# Refining a nanobody against a bacterial RelE/ParE family toxin

The starting design is a 121-residue nanobody that meets its target, a type II toxin-antitoxin system toxin of the RelE/ParE family, with all three CDR loops. Every structure and effect described here is computed, and none rests on a binding measurement.

Target sequence: MIDTGQIYKGRKHAIHGLVVNGKCRIIDFIEGLEEPDKKKVIALLKRTADLGLPKNTEKFKSLKGSGLYEFKSYQVRILCFFDREKVIILTHGFIKKRDKTPKREITKAEKLMREYSVWRKKE

Starting nanobody, numbered sequentially along the chain: QVQLQESGGGLVQAGGSLRLSCAASGRISSLYEVGWFRQAPGTEREFVAAIIVLTETTYYADSVKGRFTISIDKAKNTVYLQMNSLKPEDTAVYYCAAVRTITSRGPTYYWGQGTQVTVSS

In silico complex, binder last:
């Protein structure tokens, strides 16, 4: 069963994570990061929610052709998409080991986005 | 189910300090927000302070700003309220409250049993 869980509500955006079978995996991912990385990721998400999307592509970029976006903080990557209510939905996070985002991660986020869209229509 | 246990209340003279603790059962990281409310006899329960668990963003009632500090120790599953420069008006039962991660089902609130704080003049 898919749902969303509110992570942080700022002035410009609300940040949500996907909840699958009662688990918000992005919260578990963030809490499992080493403290310096965790603090930087939290600061990036909070600033985005309060002040708006980062203009710096080293922090936030579009994955053209997919409807997905990517938050970037050192080696941490978080894929996301937007809901029409200015809600940013985080699909999952991973640690980048290569310069470009693995196609498997993009495919995973696209599948989750499609599942979210089906769930959203039933709501 | 989340169980919350307050401690650290007591009697203190005006101008003194107390530190309240709120221990949560289970992982505190599963909560969205933890906070403190207080209620004096014959009054409605009022908001004191809160902290968003993931971001550690803090909020305070105007009446306590600059005097009270809320903090969290995630490893100990505990939220603290440091109360400085206490006034007789701060006399109340202090309750810990928590909100689970907010989903499409809305928030779920949990309350502790309360701890008495008495500030003598």
């Amino acid at each position: 069963m898919i749902d969303t869980g509110q992570i942080y509500k700022g002035r410009k955006h609300a940040i949500h994570g996907l909840v699958v079978n009662g688990k918000c995996r992005i919260i578990d991912f963030i809490e499992g990061l080493e403290e310096p990385d965790k603090k930087k990721v939290i600061a990036l998400l909070k600033r985005t929610a309060d002040l708006g999307l980062p203009k710096n592509t080293e922090k936030f970029k579009s994955l053209k052709g997919s409807g997905l976006y990517e938050f970037k903080s050192y080696q941490v990557r978080i894929l996301c998409f937007f809901d029409r209510e200015k809600v940013i939905i985080l699909t999952h996070g991973f640690i980048k080991k290569r310069d470009k985002t693995p196609k498997r991660e993009i495919t995973k986020a696209e599948k989750l986005m499609r599942e979210y869209s089906v769930w959203r229509k039933k709501e | 189910q989340v169980q919350l246990q307050e401690s650290g209340g007591g009697l203190v003279q005006a101008g003194g300090s107390l530190r309240l603790s709120c221990a949560a059962s289970g992982r505190i990281s599963s909560l969205y927000e933890v906070g403190w409310f207080r209620q004096a006899p014959g009054t409605e329960r009022e908001f004191v302070a809160a902290i968003i668990v993931l971001t550690e963003t803090t909020y305070y009632a105007d009446s306590v700003k600059g005097r009270f500090t809320i903090s969290i120790d995630k490893a100990k599953n505990t939220v603290y309220l440091q109360m400085n420069s206490l006034k007789p008006e701060d006399t109340a039962v202090y309750y810990c409250a928590a909100v689970r991660t907010i989903t499409s089902r809305g928030p779920t609130y949990y309350w502790g049993q309360g701890t008495q704080v008495t500030v003598s003049s």

In CDR3, Thr101 to Ser104 follow the toxin's N-terminal strand, with hydrogen bonds to its Asp3 and Gln6. In CDR1, Tyr32 also bonds to Gln6, while Ser29 rests against the toxin's helical Glu31. In CDR2, Leu54 meets Glu31 and Ile42, and Thr55 meets Tyr8, Ile42 and Lys46. Framework Lys74 forms a salt bridge with Glu31.

Each mutant is built on the current lead, the best design so far, and compared with it.

## I102P

The nanobody's Ile102 lies against the toxin's Gln6, and their backbones share a hydrogen bond. With proline here, predicted affinity increases greatly, and the mutant becomes the current lead.

Pro102 gives up that bond and settles against the toxin's Gly5, Val19, Cys24 and Ile27. The nanobody's Tyr32 now bonds to the backbone of Gln6, and Thr55 gains hydrogen bonds with Ile7 and Lys46. The ring probably both fills a nonpolar patch and stiffens CDR3.

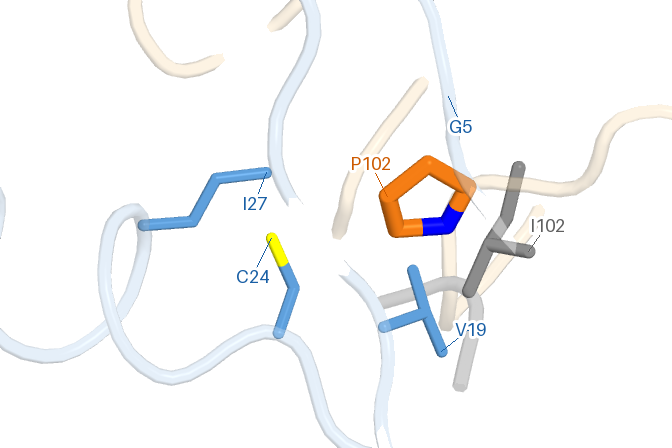
I102P near the toxin's Gly5, Val19, Cys24 and Ile27, with the old side chain gray, the new one orange and target residues blue. Here and below, any dashes link polar atoms that lie close in one sampled model; a bond that most other predictions lack is treated as absent in the text.

## L54R and T101D

Leu54 in CDR2 sits among the toxin's Ile7, Ile27, Ile30, Glu31 and Ile42. Thr101 in CDR3 touches Val19 and bonds to the backbone of Gly22. The double mutant is predicted to bind far worse and is dropped.

No reliable binding mode emerges. Both replacements bring charge to largely nonpolar surroundings, so either could be responsible.

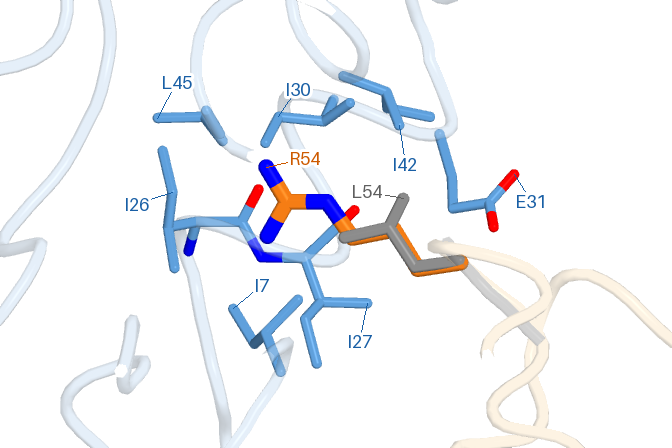
L54R overlaid on the lead's pose, near the toxin's Ile7, Ile27, Ile30, Glu31 and Ile42.

## E33Q and T101V

Glu33 in CDR1 has no lasting contact with the toxin, while Thr101 holds its place by Val19 and Gly22. These replacements are expected to enhance affinity, and both enter the current lead.

Gln33 also stays clear of the target, and Val101 only grazes the toxin's Gly22, Lys23 and Cys24. The toxin's Ile7 gains contact with Tyr32 and Ile52 while losing Leu54. Removing a charge or subtly reseating the loops may help, but neither replacement can be credited alone.

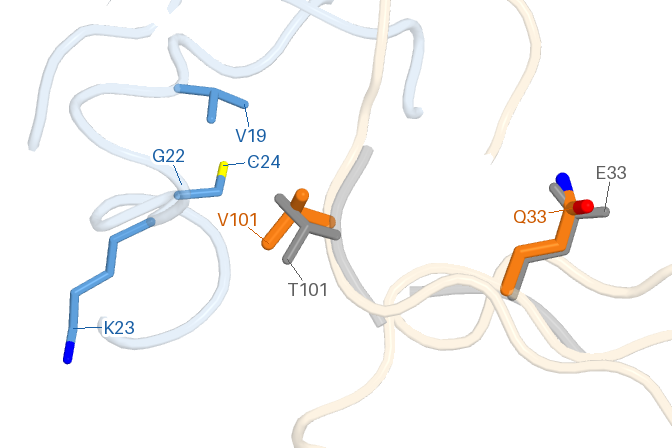
T101V and E33Q, with the toxin's Val19, Gly22, Lys23 and Cys24.

## V101A

The nanobody's Val101 makes only light contact with the toxin's Gly22 to Cys24 loop. When it shrinks to alanine, predicted affinity decreases sharply, so valine stays.

Ala101 just reaches Gly22, and both Tyr32 and Ile52 lose packing against the toxin's strand. A branched side chain may support the surrounding loops more than its sparse contacts suggest.

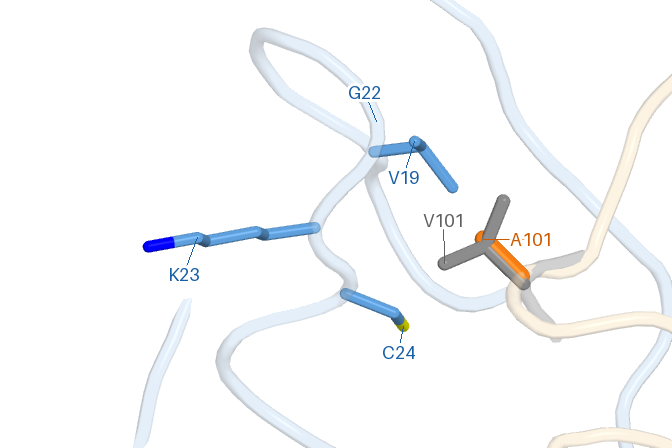
V101A beside the toxin's Val19, Gly22, Lys23 and Cys24.

## R100H and S104H

In CDR3, Arg100 bonds to the backbone of the toxin's Gly22. Ser104 bonds to Asp3 through both side chain and backbone, and pairs with the backbone of Thr4. Histidines at both positions are expected to reduce affinity greatly and are not kept.

The model cannot place this mutant with confidence. A ring may fit poorly where the small serine sat, though the change at 100 could also contribute.

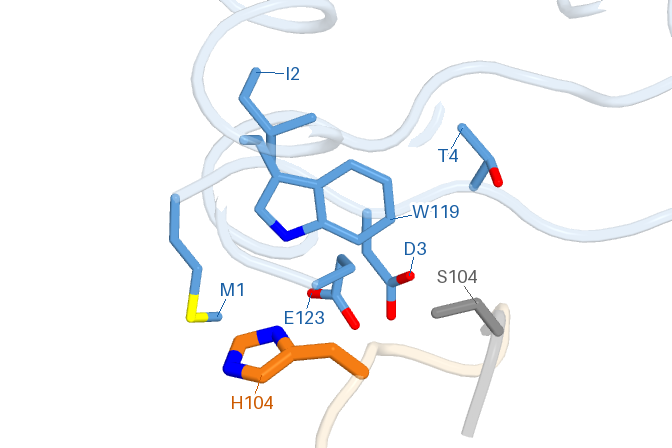
S104H overlaid on the lead's pose, near the toxin's Asp3, Thr4, Trp119 and Glu123.

## S29I and S104R

The nanobody's Ser29 touches the toxin's Glu31, and Ser104 is tied to Asp3 and Thr4. This mutant is predicted to bind much worse, leaving the lead unchanged.

The nanobody moves on the target. Ile29 meets Ile27, and Arg104 lies against Trp119 and Glu123, without serine's hydrogen bonds. A new salt bridge from the nanobody's Arg27 to the toxin's Asp28 apparently cannot make up for the lost arrangement.

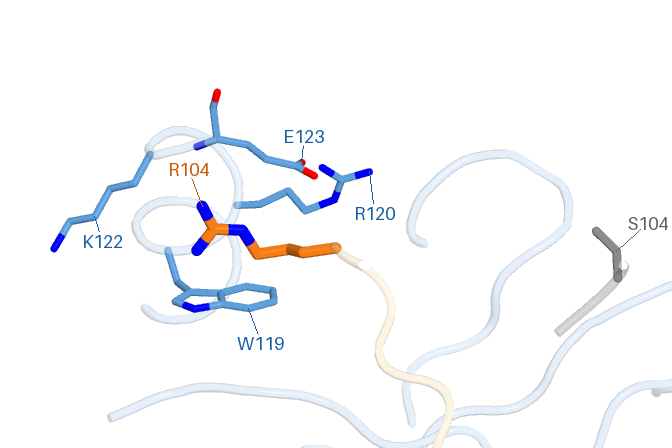
S104R with the toxin's Trp119, Arg120, Lys122 and Glu123, the old binder overlaid on the new pose.

## T55V and V101W

Thr55 in CDR2 bonds to the backbone of the toxin's Ile7, touches Tyr8, and bonds through its own backbone to Lys46. Val101 skims the Gly22 loop. Predicted affinity decreases steeply with this pair, and neither is retained.

Val55 still touches Tyr8 and Lys46 but makes neither hydrogen bond, and Trp101 finds no stable partner. The missing hydroxyl, the added bulk or both may be at fault.

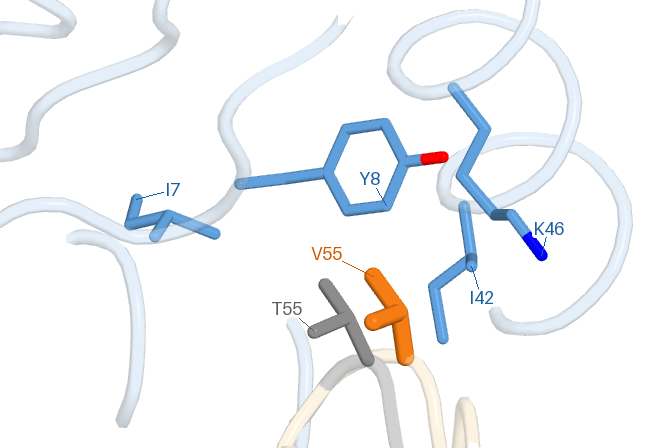
T55V among the toxin's Ile7, Tyr8, Ile42 and Lys46.

## L54Y

The nanobody's Leu54 nestles against Ile30, Glu31 and Ile42 of the toxin's helices. Tyrosine is expected to reduce affinity severely, so leucine remains.

The resulting complex is too uncertain to assign contacts. This site probably suits a compact aliphatic group better than a long ring with a polar tip.

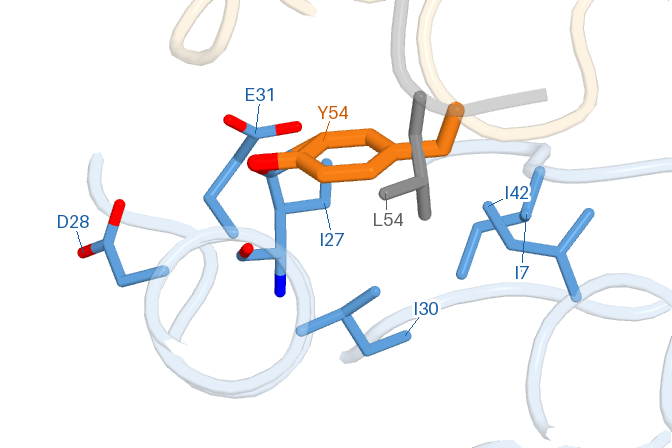
L54Y near the toxin's Ile27, Ile30, Glu31 and Ile42.

## P102A

Pro102 in CDR3 covers the toxin's Gly5, Val19, Cys24 and Ile27. The alanine mutant is predicted to bind far worse and is set aside.

It has no dependable docking position. Since both the larger isoleucine and the smaller alanine trail proline, the ring's shape and backbone restraint seem to matter more than hydrophobicity alone.

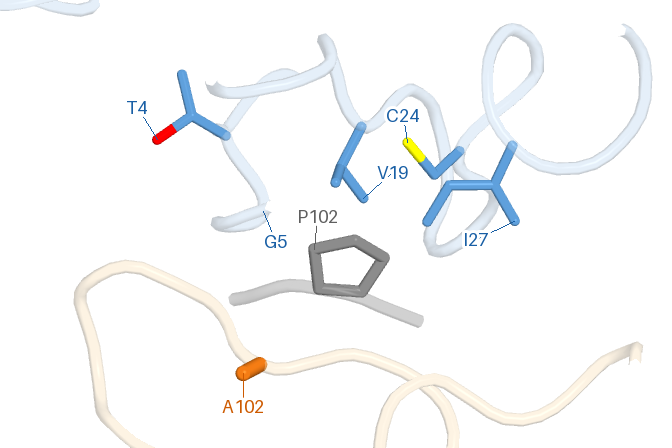
P102A with the toxin's Thr4, Gly5, Val19, Cys24 and Ile27.

## S29L and S104K

The nanobody's Ser29 borders the toxin's Glu31, while Ser104 bonds to Asp3 and Thr4. With leucine and lysine in their places, predicted affinity decreases greatly, and the lead stands.

No convincing complex forms in the model. Lysine might seem a natural partner for Asp3, but its length may prevent the close approach serine allows. Leu29 could share the blame.

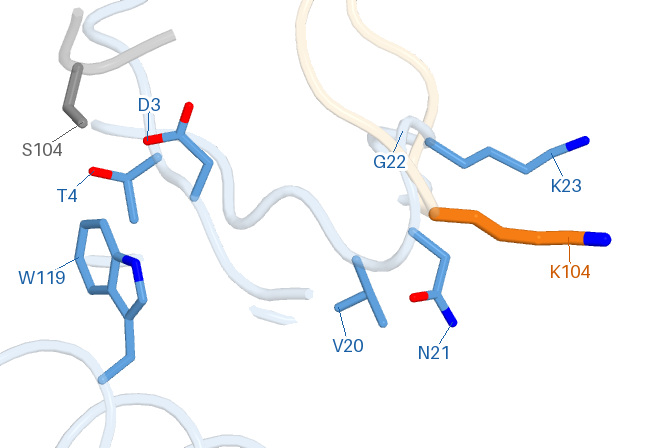
S104K overlaid on the lead's pose, near the toxin's Asp3, Thr4 and Trp119.

## Y59V and T103A

Tyr59 in CDR2 brushes the toxin's Gln6, and Thr103 in CDR3 hydrogen-bonds to Asp3. Predicted affinity is essentially unchanged, so the current lead is kept.

Val59 loses touch with the target, and Ala103 only skims Asp3 and Thr4. Ser104 loses its bond to Thr4, while Thr55 and Val101 gain packing. The two original side chains appear dispensable, at least when replaced together.

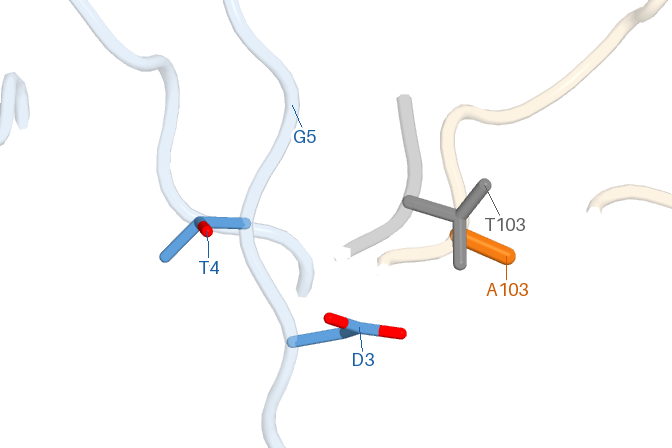
T103A beside the toxin's Asp3, Thr4 and Gly5.

## I52N

Ile52 in CDR2 makes a nonpolar contact with the toxin's Ile7. Asparagine is expected to reduce affinity substantially and is not carried forward.

Asn52 bonds to the backbone of Ile7, but the nanobody repositions. Tyr32 loses its bond to the Gln6 backbone, and Leu54 leaves Ile30 and Glu31. The new hydrogen bond seems a poor trade for the packing it disturbs.

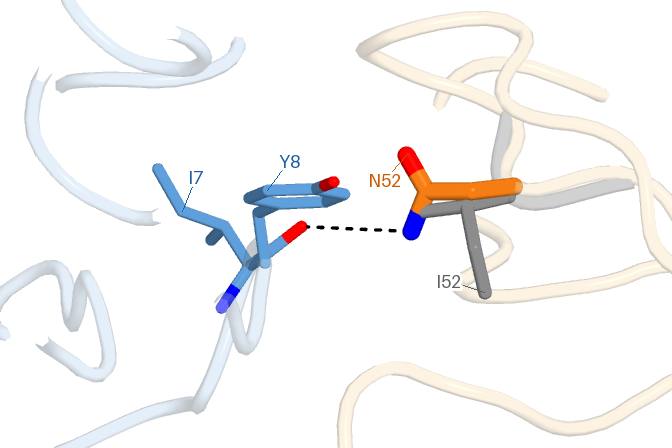
I52N with the toxin's Ile7 and Tyr8, the old binder overlaid on the new pose.

## Y32E and R100D

The nanobody's Tyr32 lies along the toxin's Gln6 and Ile7 and bonds to the Gln6 backbone. Arg100 bonds to the backbone of Gly22. The doubly acidic mutant is predicted to bind much worse and is discarded.

Its placement is unreliable. Carboxylates offer neither an aromatic face nor a donor for backbone carbonyls, which may explain the loss, although the two effects cannot be separated.

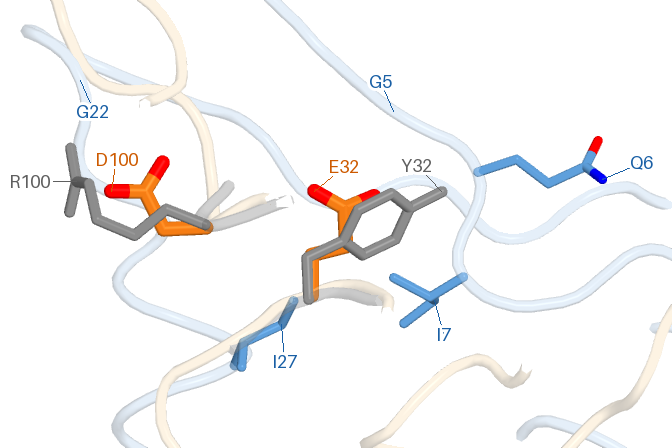
Y32E and R100D overlaid on the lead's pose, near the toxin's Gln6, Ile7 and Gly22.

## S104G

The nanobody's Ser104 engages the toxin's Asp3 and Thr4. Removing its side chain makes predicted affinity decrease sharply, so serine stays.

The model no longer settles on a trustworthy complex. This single replacement shows that smallness is not enough. Serine probably contributes both its hydroxyl and a less flexible backbone than glycine's.

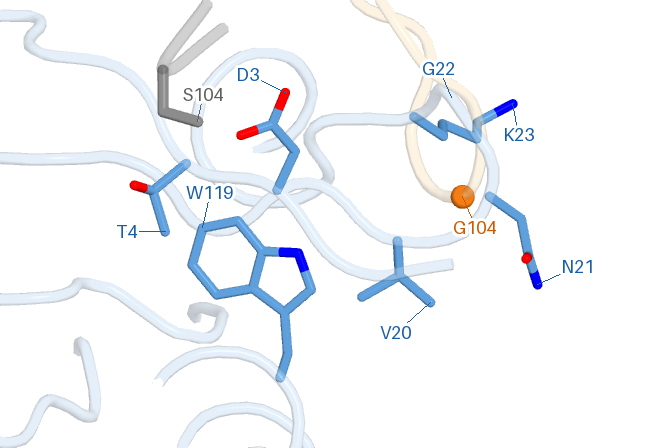
S104G overlaid on the lead's pose, near the toxin's Asp3, Thr4 and Trp119.

## R100K and V101T

In CDR3, Arg100 bonds to the backbone of the toxin's Gly22, and Val101 lightly touches the same loop. This mutant is predicted to bind about as well as the lead, which stays in place.

Lys100 makes no persistent contact, but Thr101 touches Val19 and bonds to the Gly22 backbone. One bond may substitute for the other, and threonine preserves valine's branched shape.

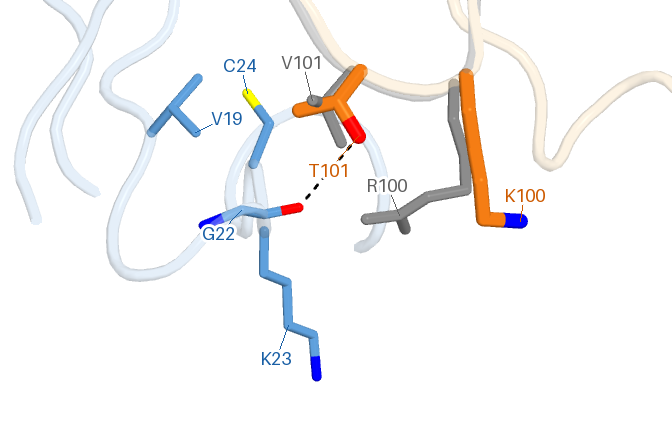
V101T and R100K, with the toxin's Val19, Gly22, Lys23 and Cys24.

## S30R and T57A

Ser30 in CDR1 has no consistent target contact, and Thr57 in CDR2 grazes the toxin's Ile7 and Tyr8. Predicted affinity increases, and both replacements join the lead.

Arg30 stays off the target, while Ala57 fits against Tyr8. Thr55 gains packing with Ile7, Tyr59 bonds to Gln6, and Val101 reaches Val19, although Tyr32 leaves Ile7. The nanobody's Lys74 also no longer sits near the like-charged Lys38 of the toxin. Alanine may let CDR2 approach more closely, but an indirect role for arginine cannot be excluded.

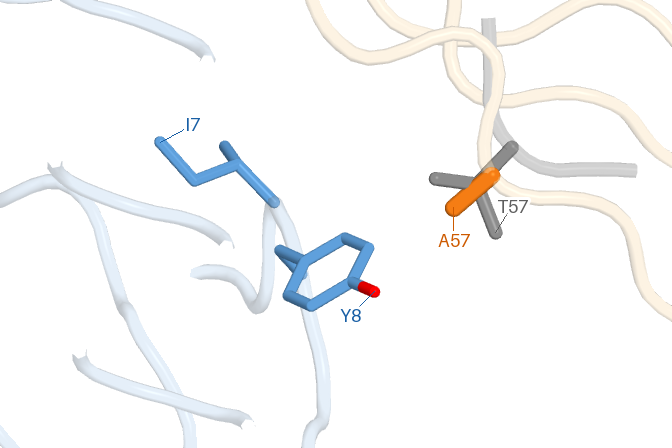
T57A beside the toxin's Ile7 and Tyr8.

## The resulting design

The best design carries S30R, E33Q, T57A, T101V and I102P. It is predicted to bind far better than the starting nanobody, with a confidently modelled interface.

Final sequence: QVQLQESGGGLVQAGGSLRLSCAASGRISRLYQVGWFRQAPGTEREFVAAIIVLTEATYYADSVKGRFTISIDKAKNTVYLQMNSLKPEDTAVYYCAAVRVPTSRGPTYYWGQGTQVTVSS

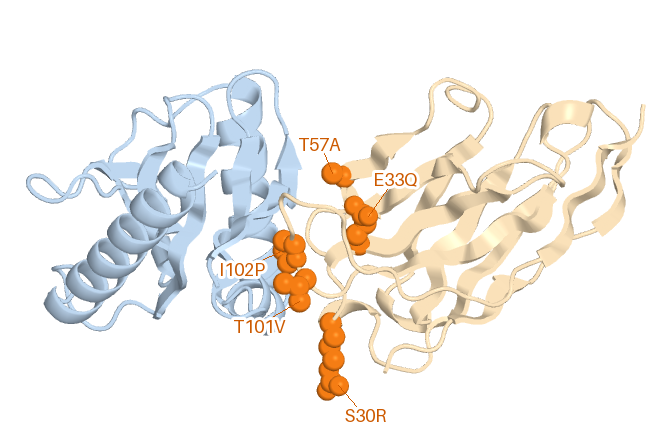
The whole final complex, with the target pale blue, the binder pale orange and side chains that differ from the start as orange spheres.

## What this target wants from a binder

The predictions favor a CDR3 fitted closely to the toxin's N-terminal strand and the neighboring nonpolar patch. That means proline at 102 against Val19, Cys24 and Ile27, serine at 104 bonding to Asp3, and a modest branched residue, valine or threonine, at 101.

In CDR2 they favor aliphatic side chains, with Ile52 against the toxin's Ile7 and Leu54 against Ile30 and Ile42. Support for Thr55, Ala57 and CDR1's Tyr32, all along the strand from Gln6 to Tyr8, comes from paired replacements and is less direct. The salt bridge from Lys74 to Glu31 is present in both the starting and final designs but is untested. Positions 59 and 103 appear tolerant.

The models argue against alanine at 101 or 102, glycine at 104, tyrosine at 54 and asparagine at 52. Less conclusively, they disfavor large side chains at 104 and new charges on the nonpolar surfaces. An added hydrogen bond or salt bridge is not expected to pay off when it comes with a displaced binder.